# Changing a minibinder against pseudouridine synthase C

A tyrosine stands beside a proline in a loop of ribosomal large subunit pseudouridine synthase C from Bacteroidota, offering both a broad aromatic face and a polar hydroxyl. This enzyme is the target of a 64-residue minibinder. All structures and outcomes below are computed predictions, not laboratory measurements.

Target sequence: MVHGQTTNMTKVNIKYENLPVTDKDVLYEDNHLIAINKRAGDIVQVDTTGDESLEDKVKKYIAQKYDKPNGAFLGVVHRLDRPVSGVILFAKTSKALDRINKMFKNREMNKTYYAVVRTKPYPPAGNLVHWLVKNPQKNVTKAYDHEVPGSLRSELNFRVVGELNGYTLIRVDPITGRPHQIRVQLSTLGSPIVGDNKYGYPRGSLRKSISLHARRLEFIHPIKQENIIITAPVPHDGFWEKFEGMMEE

Starting binder: MDVREIEVRTRDGNIRITYYIRRFRLMGEDRVLLVIKINGRWIVITDPERVRIVLAILEALSEQ

Structure prediction before any mutation:
């Protein structure tokens, strides 16, 4: 009966710019891999909205850059949530796709995020383990302290790295990569991410994004066998820049 | 913040346990979490029944 069509409050449309991928968005590229600084609002793959995906935009970028009129291959190896910004890696070859998929599965990809919260967490550093269950009708994830039917184990490490003007900057190193994982785990700790109304940040004016940024991806290149570090600059929005000097590199 | 510490002697040495209760509202619900540090590890308990049980144990240990 309920299709998610009606609420007492019509959410004001969050207006995401539908911008193409250009050279400015490319953080790293070689014959096998391309990494993009994802904007908040880009969806990684097409969903029920029908909006153009980042996958499609990157394919267009590659096809234009390398004169491929029949299109470019692109393999999706991981995702970032729509309101999240930062580094996202794609495979340009099927060989790289297979190898990177295995590296994600085997926890050989080192990921660093930063989150801004208004309520400083206690403990100020730690390891969080939860079992996550997605409600597909509401697209909301719930966290349990213990395994329940249908749940997926999730794990992250976090550390407060600085405070500014009543906000707290948290470094987050996820061990697993479950949908909405960082958002729900920090919320369960009592520190919802700024702008993340779905997971408990107080409603106010609608935001285009949440304050969660995929800052850094580090791994051994699966073909070249050399250490690769990819760092995404923070969004240029007058807010994120204030925290960049606190970030660890 | 009301942080508490206890030290428990075991045959493998002393264990320092740090804990506190945090109460807050989240999405219109009152929430309680129990934060515990043992041997450099943090444990966060948010299930109300588990908070009640573990807190009772910690309080009993603090009376030794």
């Amino acid at each position: 009966m309920v299709h998610g069509q009606t609420t007492n409050m019509t959410k004001v449309n969050i207006k995401y710019e539908n911008l193409p991928v250009t050279d400015k968005d490319v953080l790293y590229e070689d014959n096998h891999l391309i990494a993009i600084n994802k904007r908040a609002g880009d969806i990684v793959q097409v969903d029920t909205t029908g909006d153009e995906s980042l996958e499609d935009k990157v394919k267009k970028y590659i096809a234009q850059k390398y004169d491929k009129p029949n299109g470019a291959f692109l393999g999706v190896v991981h995702r970032l949530d729509r309101p999240v910004s930062g580094v996202i890696l794609f495979a340009k070859t099927s060989k790289a796709l297979d190898r990177i998929n295995k590296m994600f599965k085997n926890r050989e990809m080192n990921k660093t995020y930063y989150a801004v919260v208004r309520t400083k967490p206690y403990p100020p550093a730690g390891n969080l383990v939860h079992w996550l269950v997605k409600n597909p009708q509401k697209n909301v994830t719930k966290a349990y302290d213990h395994e329940v039917p249908g749940s997926l184990r999730s794990e992250l490490n976090f550390r407060v790295v600085g405070e500014l003007n009543g906000y707290t900057l948290i470094r987050v190193d996820p061990i697993t990569g479950r949908p909405h994982q960082i958002r729900v785990q920090l919320s369960t700790l009592g520190s919802p991410i700024v702008g993340d109304n779905k997971y408990g940040y107080p409603r106010g004016s609608l935001r285009k994004s949440i304050s969660l940024h995929a800052r850094r991806l580090e791994f051994i290149h699966p073909i070249k066998q050399e250490n690769i570090i990819i760092t995404a600059p923070v969004p240029h929005d007058g807010f994120w820049e204030k925290f960049e000097g606190m970030m660890e590199e | 913040m009301d942080v508490r510490e206890i030290e428990v002697r075991t045959r493998d040495g002393n264990i320092r346990i740090t804990y506190y209760i945090r109460r807050f509202r989240l999405m219109g619900e009152d929430r309680v979490l129990l934060v515990i540090k043992i041997n450099g590890r943090w444990i966060v308990i948010t299930d109300p029944e588990r908070v009640r049980i573990v807190l009772a144990i910690l309080e009993a240990l603090s009376e030794q």

Each mutant is made from, and compared with, the template, meaning the best design so far. Changes are always in the binder.

## Y20E, F24Q and M27D

Predicted binding is weaker with Y20E, F24Q and M27D. Two aromatic residues in the binder's second strand and a loop methionine all become polar. Losing nonpolar surface may matter, but neither design has a reliable placement on the target, so contacts cannot explain the difference.

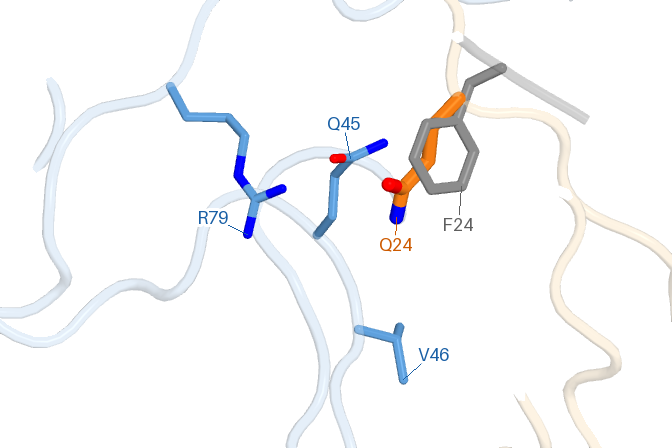
F24Q near target Gln45, Val46 and Arg79, with the old binder laid onto the new pose (old side chain gray, new one orange, target residues blue). Each close-up shows one of several predicted models, with close polar atoms joined by dashes; a bond that most other predictions lack is treated as absent in the text.

## R22T and L26T

R22T and L26T together are disfavored by the calculation. Threonine generally suits a strand, but it has less reach than either residue it replaces in the second strand. The binding position remains uncertain, leaving the cause open.

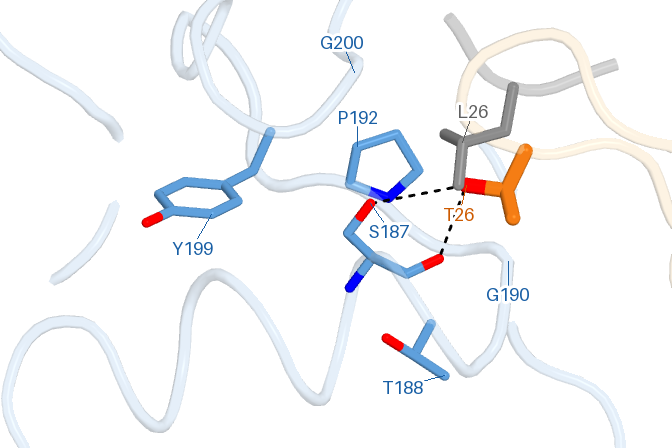
L26T with target Ser187, Pro192, Tyr199 and Gly200.

## Y20F

Y20F leaves predicted affinity about the same. Removing this hydroxyl from the second strand does not settle where the binder sits, and the starting design remains the template.

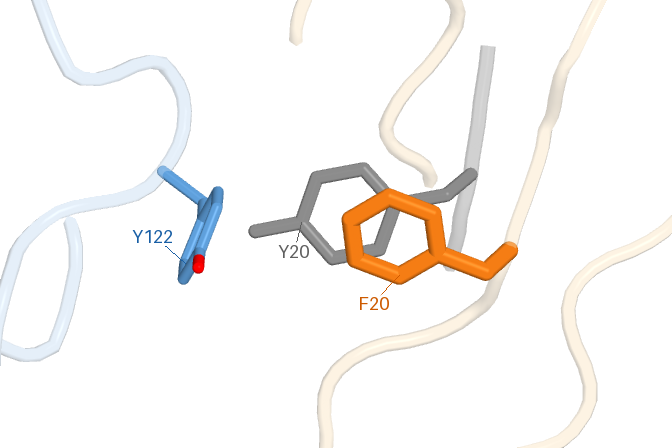
Y20F with target Tyr122.

## I21V, V44F and T46S

With I21V, V44F and T46S, predicted affinity rises sharply, and a well-defined complex emerges. Binder Phe44, in the fourth strand, rests against target Pro123, Leu128 and Leu189. In the following loop, Ser46 makes a backbone hydrogen bond to target Asp145, while Val21 in the second strand has no consistent target contact.

A phenyl ring plausibly covers this nonpolar patch better than valine can, although this mutant alone cannot apportion the credit. All three changes enter the template.

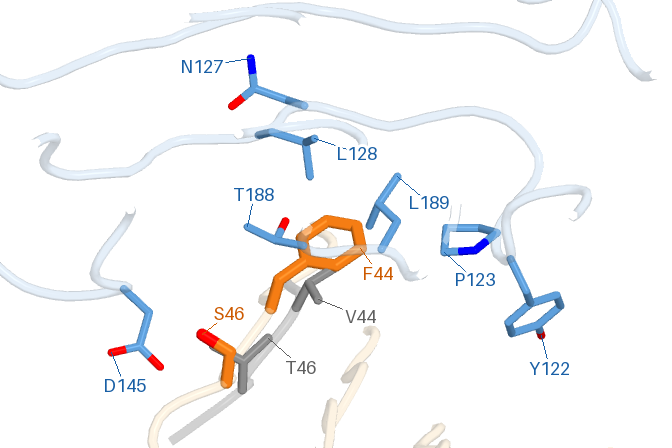
V44F and T46S with target Pro123, Leu128, Asp145 and Leu189.

## F44K

F44K is predicted to be very harmful. The ring that met target Pro123, Leu128 and Leu189 is gone, and the binder no longer docks reliably. These side chains offer nothing to compensate a buried charge, which probably makes lysine a poor fit.

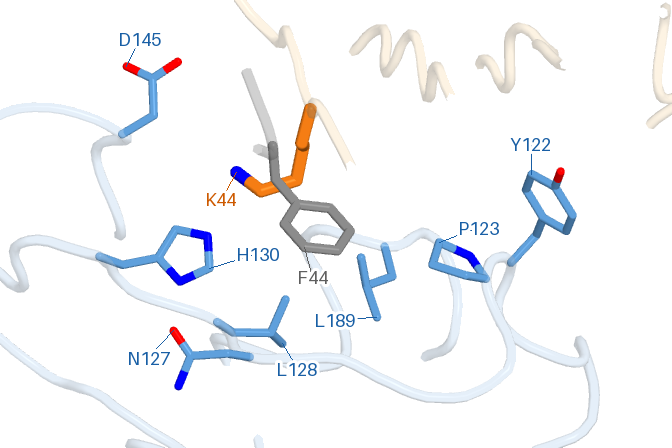
F44K with target Pro123, Leu128 and Leu189.

## V3I, V32E and I45P

The mutant carrying V3I, V32E and I45P is expected to be a much weaker binder, and its placement is uncertain. In the template, Val3 lies against target Tyr122, Val32 has no stable target contact, and Ile45 only grazes target Asp145. Proline may disrupt the fourth strand beside binder Phe44, but its effect is not isolated.

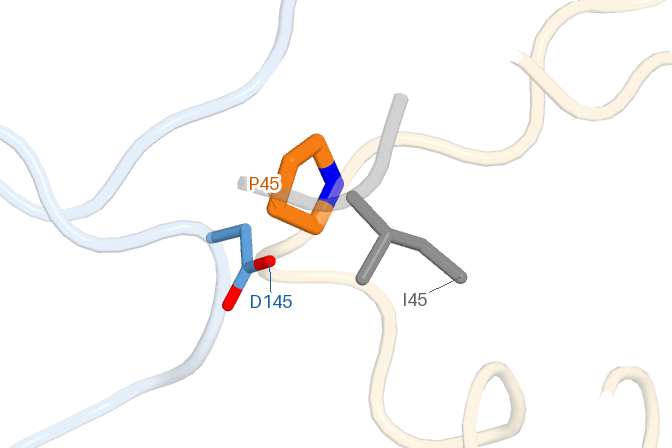
I45P near target Asp145, with the mutant laid onto the earlier design's pose.

## F24H and M27F

Predicted affinity falls steeply with F24H and M27F. Binder Phe24 touches target Leu189 and Gly190, whereas the more polar histidine keeps only Gly190. Binder Phe27 meets target Lys198, Tyr199 and Gly200 just as methionine does, but its neighbor Leu26 loses target Ser187. Poorer packing along the second strand, from either change, may be responsible.

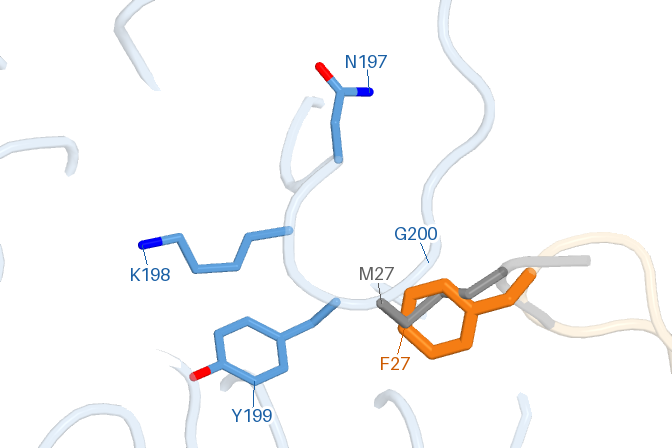
M27F with target Lys198, Tyr199 and Gly200.

## M1F and F24Y

M1F with F24Y is strongly disfavored by the calculation. The template sets Met1 against target Tyr122 and Phe24 against target Leu189 and Gly190, while the mutant finds no dependable position. The added hydroxyl may be hard to accommodate, or the new terminal ring may interfere.

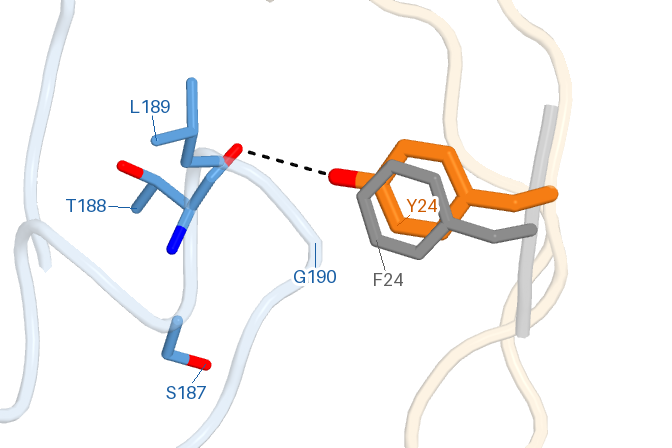
F24Y with target Ser187, Thr188, Leu189 and Gly190.

## L26I and L33A

L26I and L33A make predicted binding far weaker, leaving the complex poorly defined. In the template, Leu26 fits against target Ser187, Pro192 and Gly200, and Leu33 reaches from the third strand to target Leu189. Isoleucine branches closer to the backbone and alanine is much shorter, so either could spoil the fit despite being nonpolar.

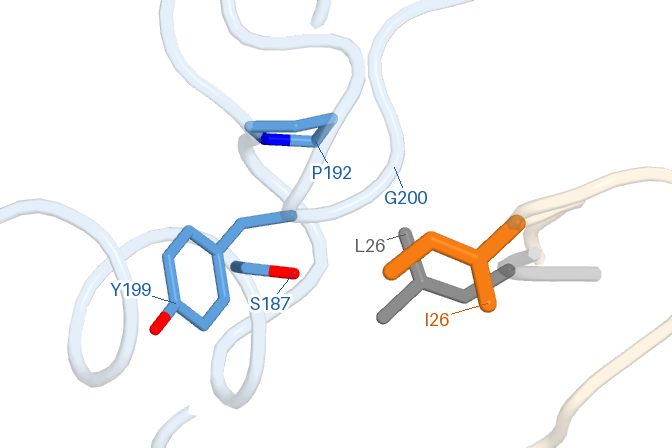
L26I with target Ser187, Pro192, Tyr199 and Gly200.

## R22P, L26K and S46R

Together, R22P, L26K and S46R are predicted to be very harmful. All alter interface residues: binder Arg22 hydrogen-bonds to the backbone of target Leu189, binder Leu26 lies against target Pro192, and binder Ser46 bonds to target Asp145. No trustworthy arrangement remains. A proline within a strand and a charge at a packing position are both plausible causes.

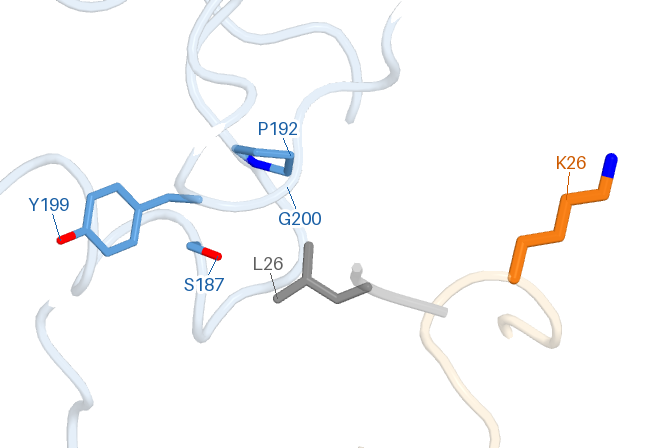
L26K near target Ser187, Pro192 and Gly200, with the mutant laid onto the earlier design's pose.

## F44V

Predicted affinity drops sharply with the reversion F44V. Valine still touches target Pro123 and Leu189 but misses Leu128. Elsewhere, binder Val35 gains contact with target Tyr122, and binder Asp47 comes close to the like charge of target Asp145. This single change isolates the importance of Phe44, and suggests that the position needs reach as well as nonpolar character.

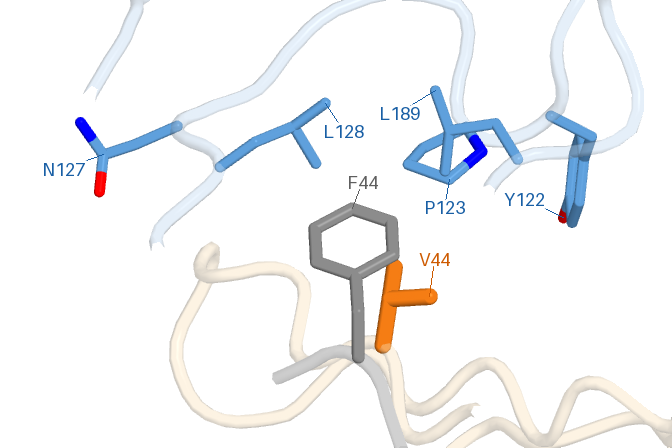
F44V with target Pro123, Leu128 and Leu189.

## R41K and I45A

The mutant with R41K and I45A is expected to be a stronger binder. Neither fourth-strand position does much directly: residue 41 has no lasting target contact, and residue 45 only brushes target Asp145, before and after.

Elsewhere, binder Val35 gains target Pro123 and binder Phe44 reaches target Phe158, while binder Arg50 loses its salt bridge to target Asp145. The sheet may be settling more snugly on the nonpolar patch. Both changes are carried forward, their separate contributions unknown.

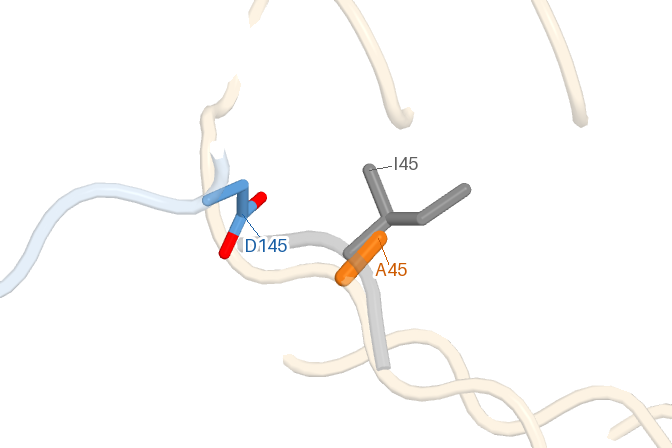
I45A with target Asp145.

## D2E and A45F

D2E and A45F are predicted to be harmless but bring no gain, so the template stays. Binder residue 2 still has no regular target partner, and Phe45 merely skims target Asp145. Binder Asp47 gains target His146 and the Arg50 salt bridge returns, but binder Phe44 loses target Phe158. These shifts may cancel, and a small side chain does not appear essential at position 45.

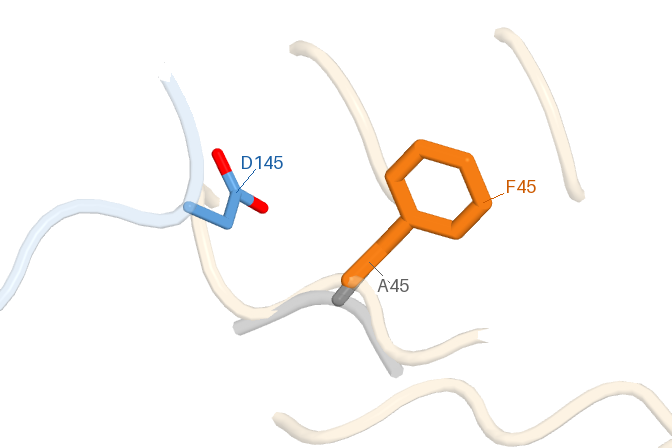
A45F with target Asp145.

## F44Q, S46N and R50K

Predicted binding is far weaker with F44Q, S46N and R50K, and the binder cannot be placed with confidence. In the template, Phe44 covers the nonpolar patch, Ser46 bonds to target Asp145, and Arg50 in the helix leans on target His146. Given the single changes at position 44, polar glutamine is the leading suspect, though the others may contribute.

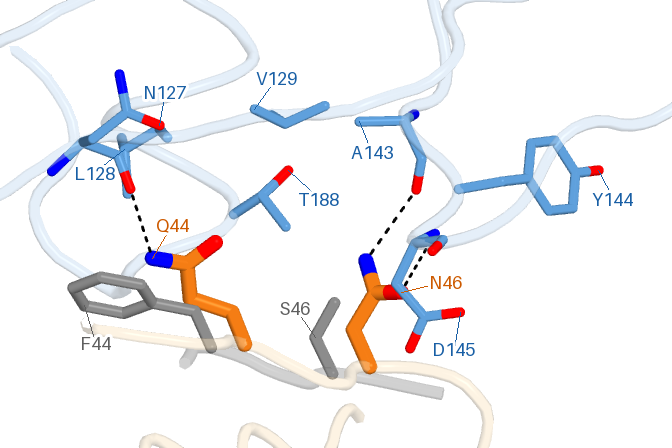
F44Q and S46N with target Asn127, Leu128 and Asp145.

## D47I

The calculation strongly disfavors D47I. This binder loop residue trades a backbone hydrogen bond to target Asp145 for packing against Asp145 and His146. Although the Arg50 salt bridge returns, binder Leu26 loses target Pro192 and binder Phe44 loses target Phe158. Branched isoleucine may reshape the loop and shift the sheet, costing more than the new contacts repay.

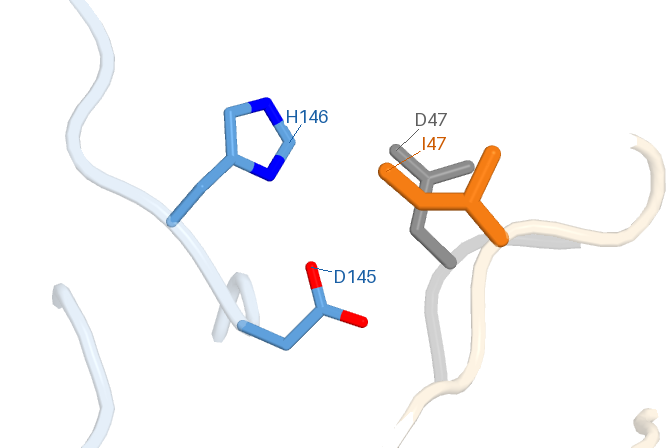
D47I with target Asp145 and His146.

## L33F and A45M

With L33F and A45M, predicted affinity falls greatly and no convincing complex forms. The template's Leu33 contacts target Leu189, while its Ala45 scarcely meets target Asp145. Since position 45 accepts phenylalanine in another mutant, crowding at position 33 is the likelier, though unproven, explanation.

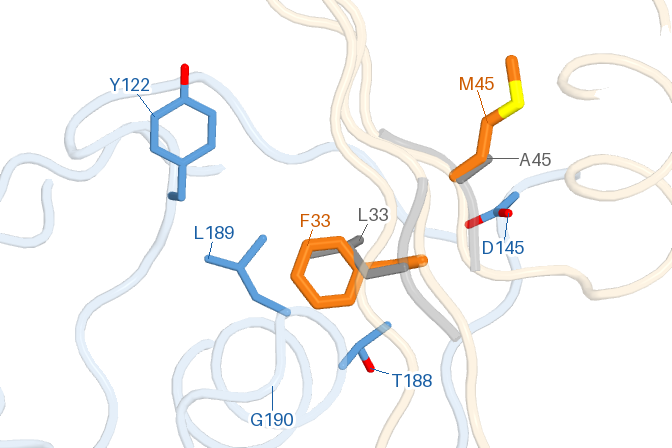
L33F and A45M with target Tyr122, Asp145 and Leu189.

## M27G

M27G is predicted to be helpful. Binder Met27 lies against target Lys198 and Tyr199, whereas glycine makes only glancing contact with target Gly200. The contacts do not explain the gain; perhaps glycine lets the binder's loop turn with less strain. The change is kept.

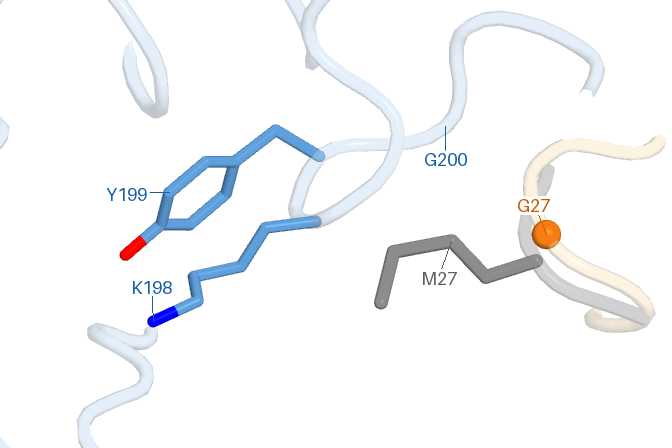
M27G with target Lys198, Tyr199 and Gly200.

## What this target wants from a binder

The best design combines I21V, M27G, R41K, V44F, I45A and T46S. Its interface is modelled with confidence, and its predicted binding is far stronger than that of the starting design.

Final binder: MDVREIEVRTRDGNIRITYYVRRFRLGGEDRVLLVIKINGKWIFASDPERVRIVLAILEALSEQ

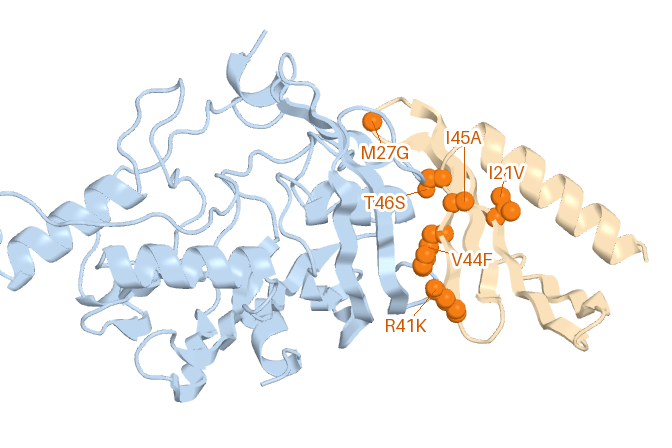
The whole final complex, with the target pale blue, the binder pale orange and side chains that differ from the start as orange spheres.

Above all, the predictions favor a large nonpolar ring at binder position 44, where phenylalanine spans target Pro123, Leu128, Phe158 and Leu189. Nearby, binder Met1, Val3, Tyr20 and Trp42 gather around target Tyr122, and binder Val35 and Trp42 meet target Pro123, although their individual importance is less certain.

Along the target's stretch from Ser187 to Gly200, the predictions favor keeping the binder's aromatic Phe24, aliphatic Leu26 and Leu33, and hydrogen-bonding Arg22, on evidence from combined changes. Glycine is preferred to methionine at binder position 27. At the polar edge, binder Ser46 and Asp47 make backbone hydrogen bonds to target Asp145, and binder Arg50 rests on target His146 with no need for a salt bridge.

The calculations argue against a short or charged residue at binder position 44 and against isoleucine at 47. Less directly, they discourage proline in the strands and reshaping the side chains at 24, 26 and 33.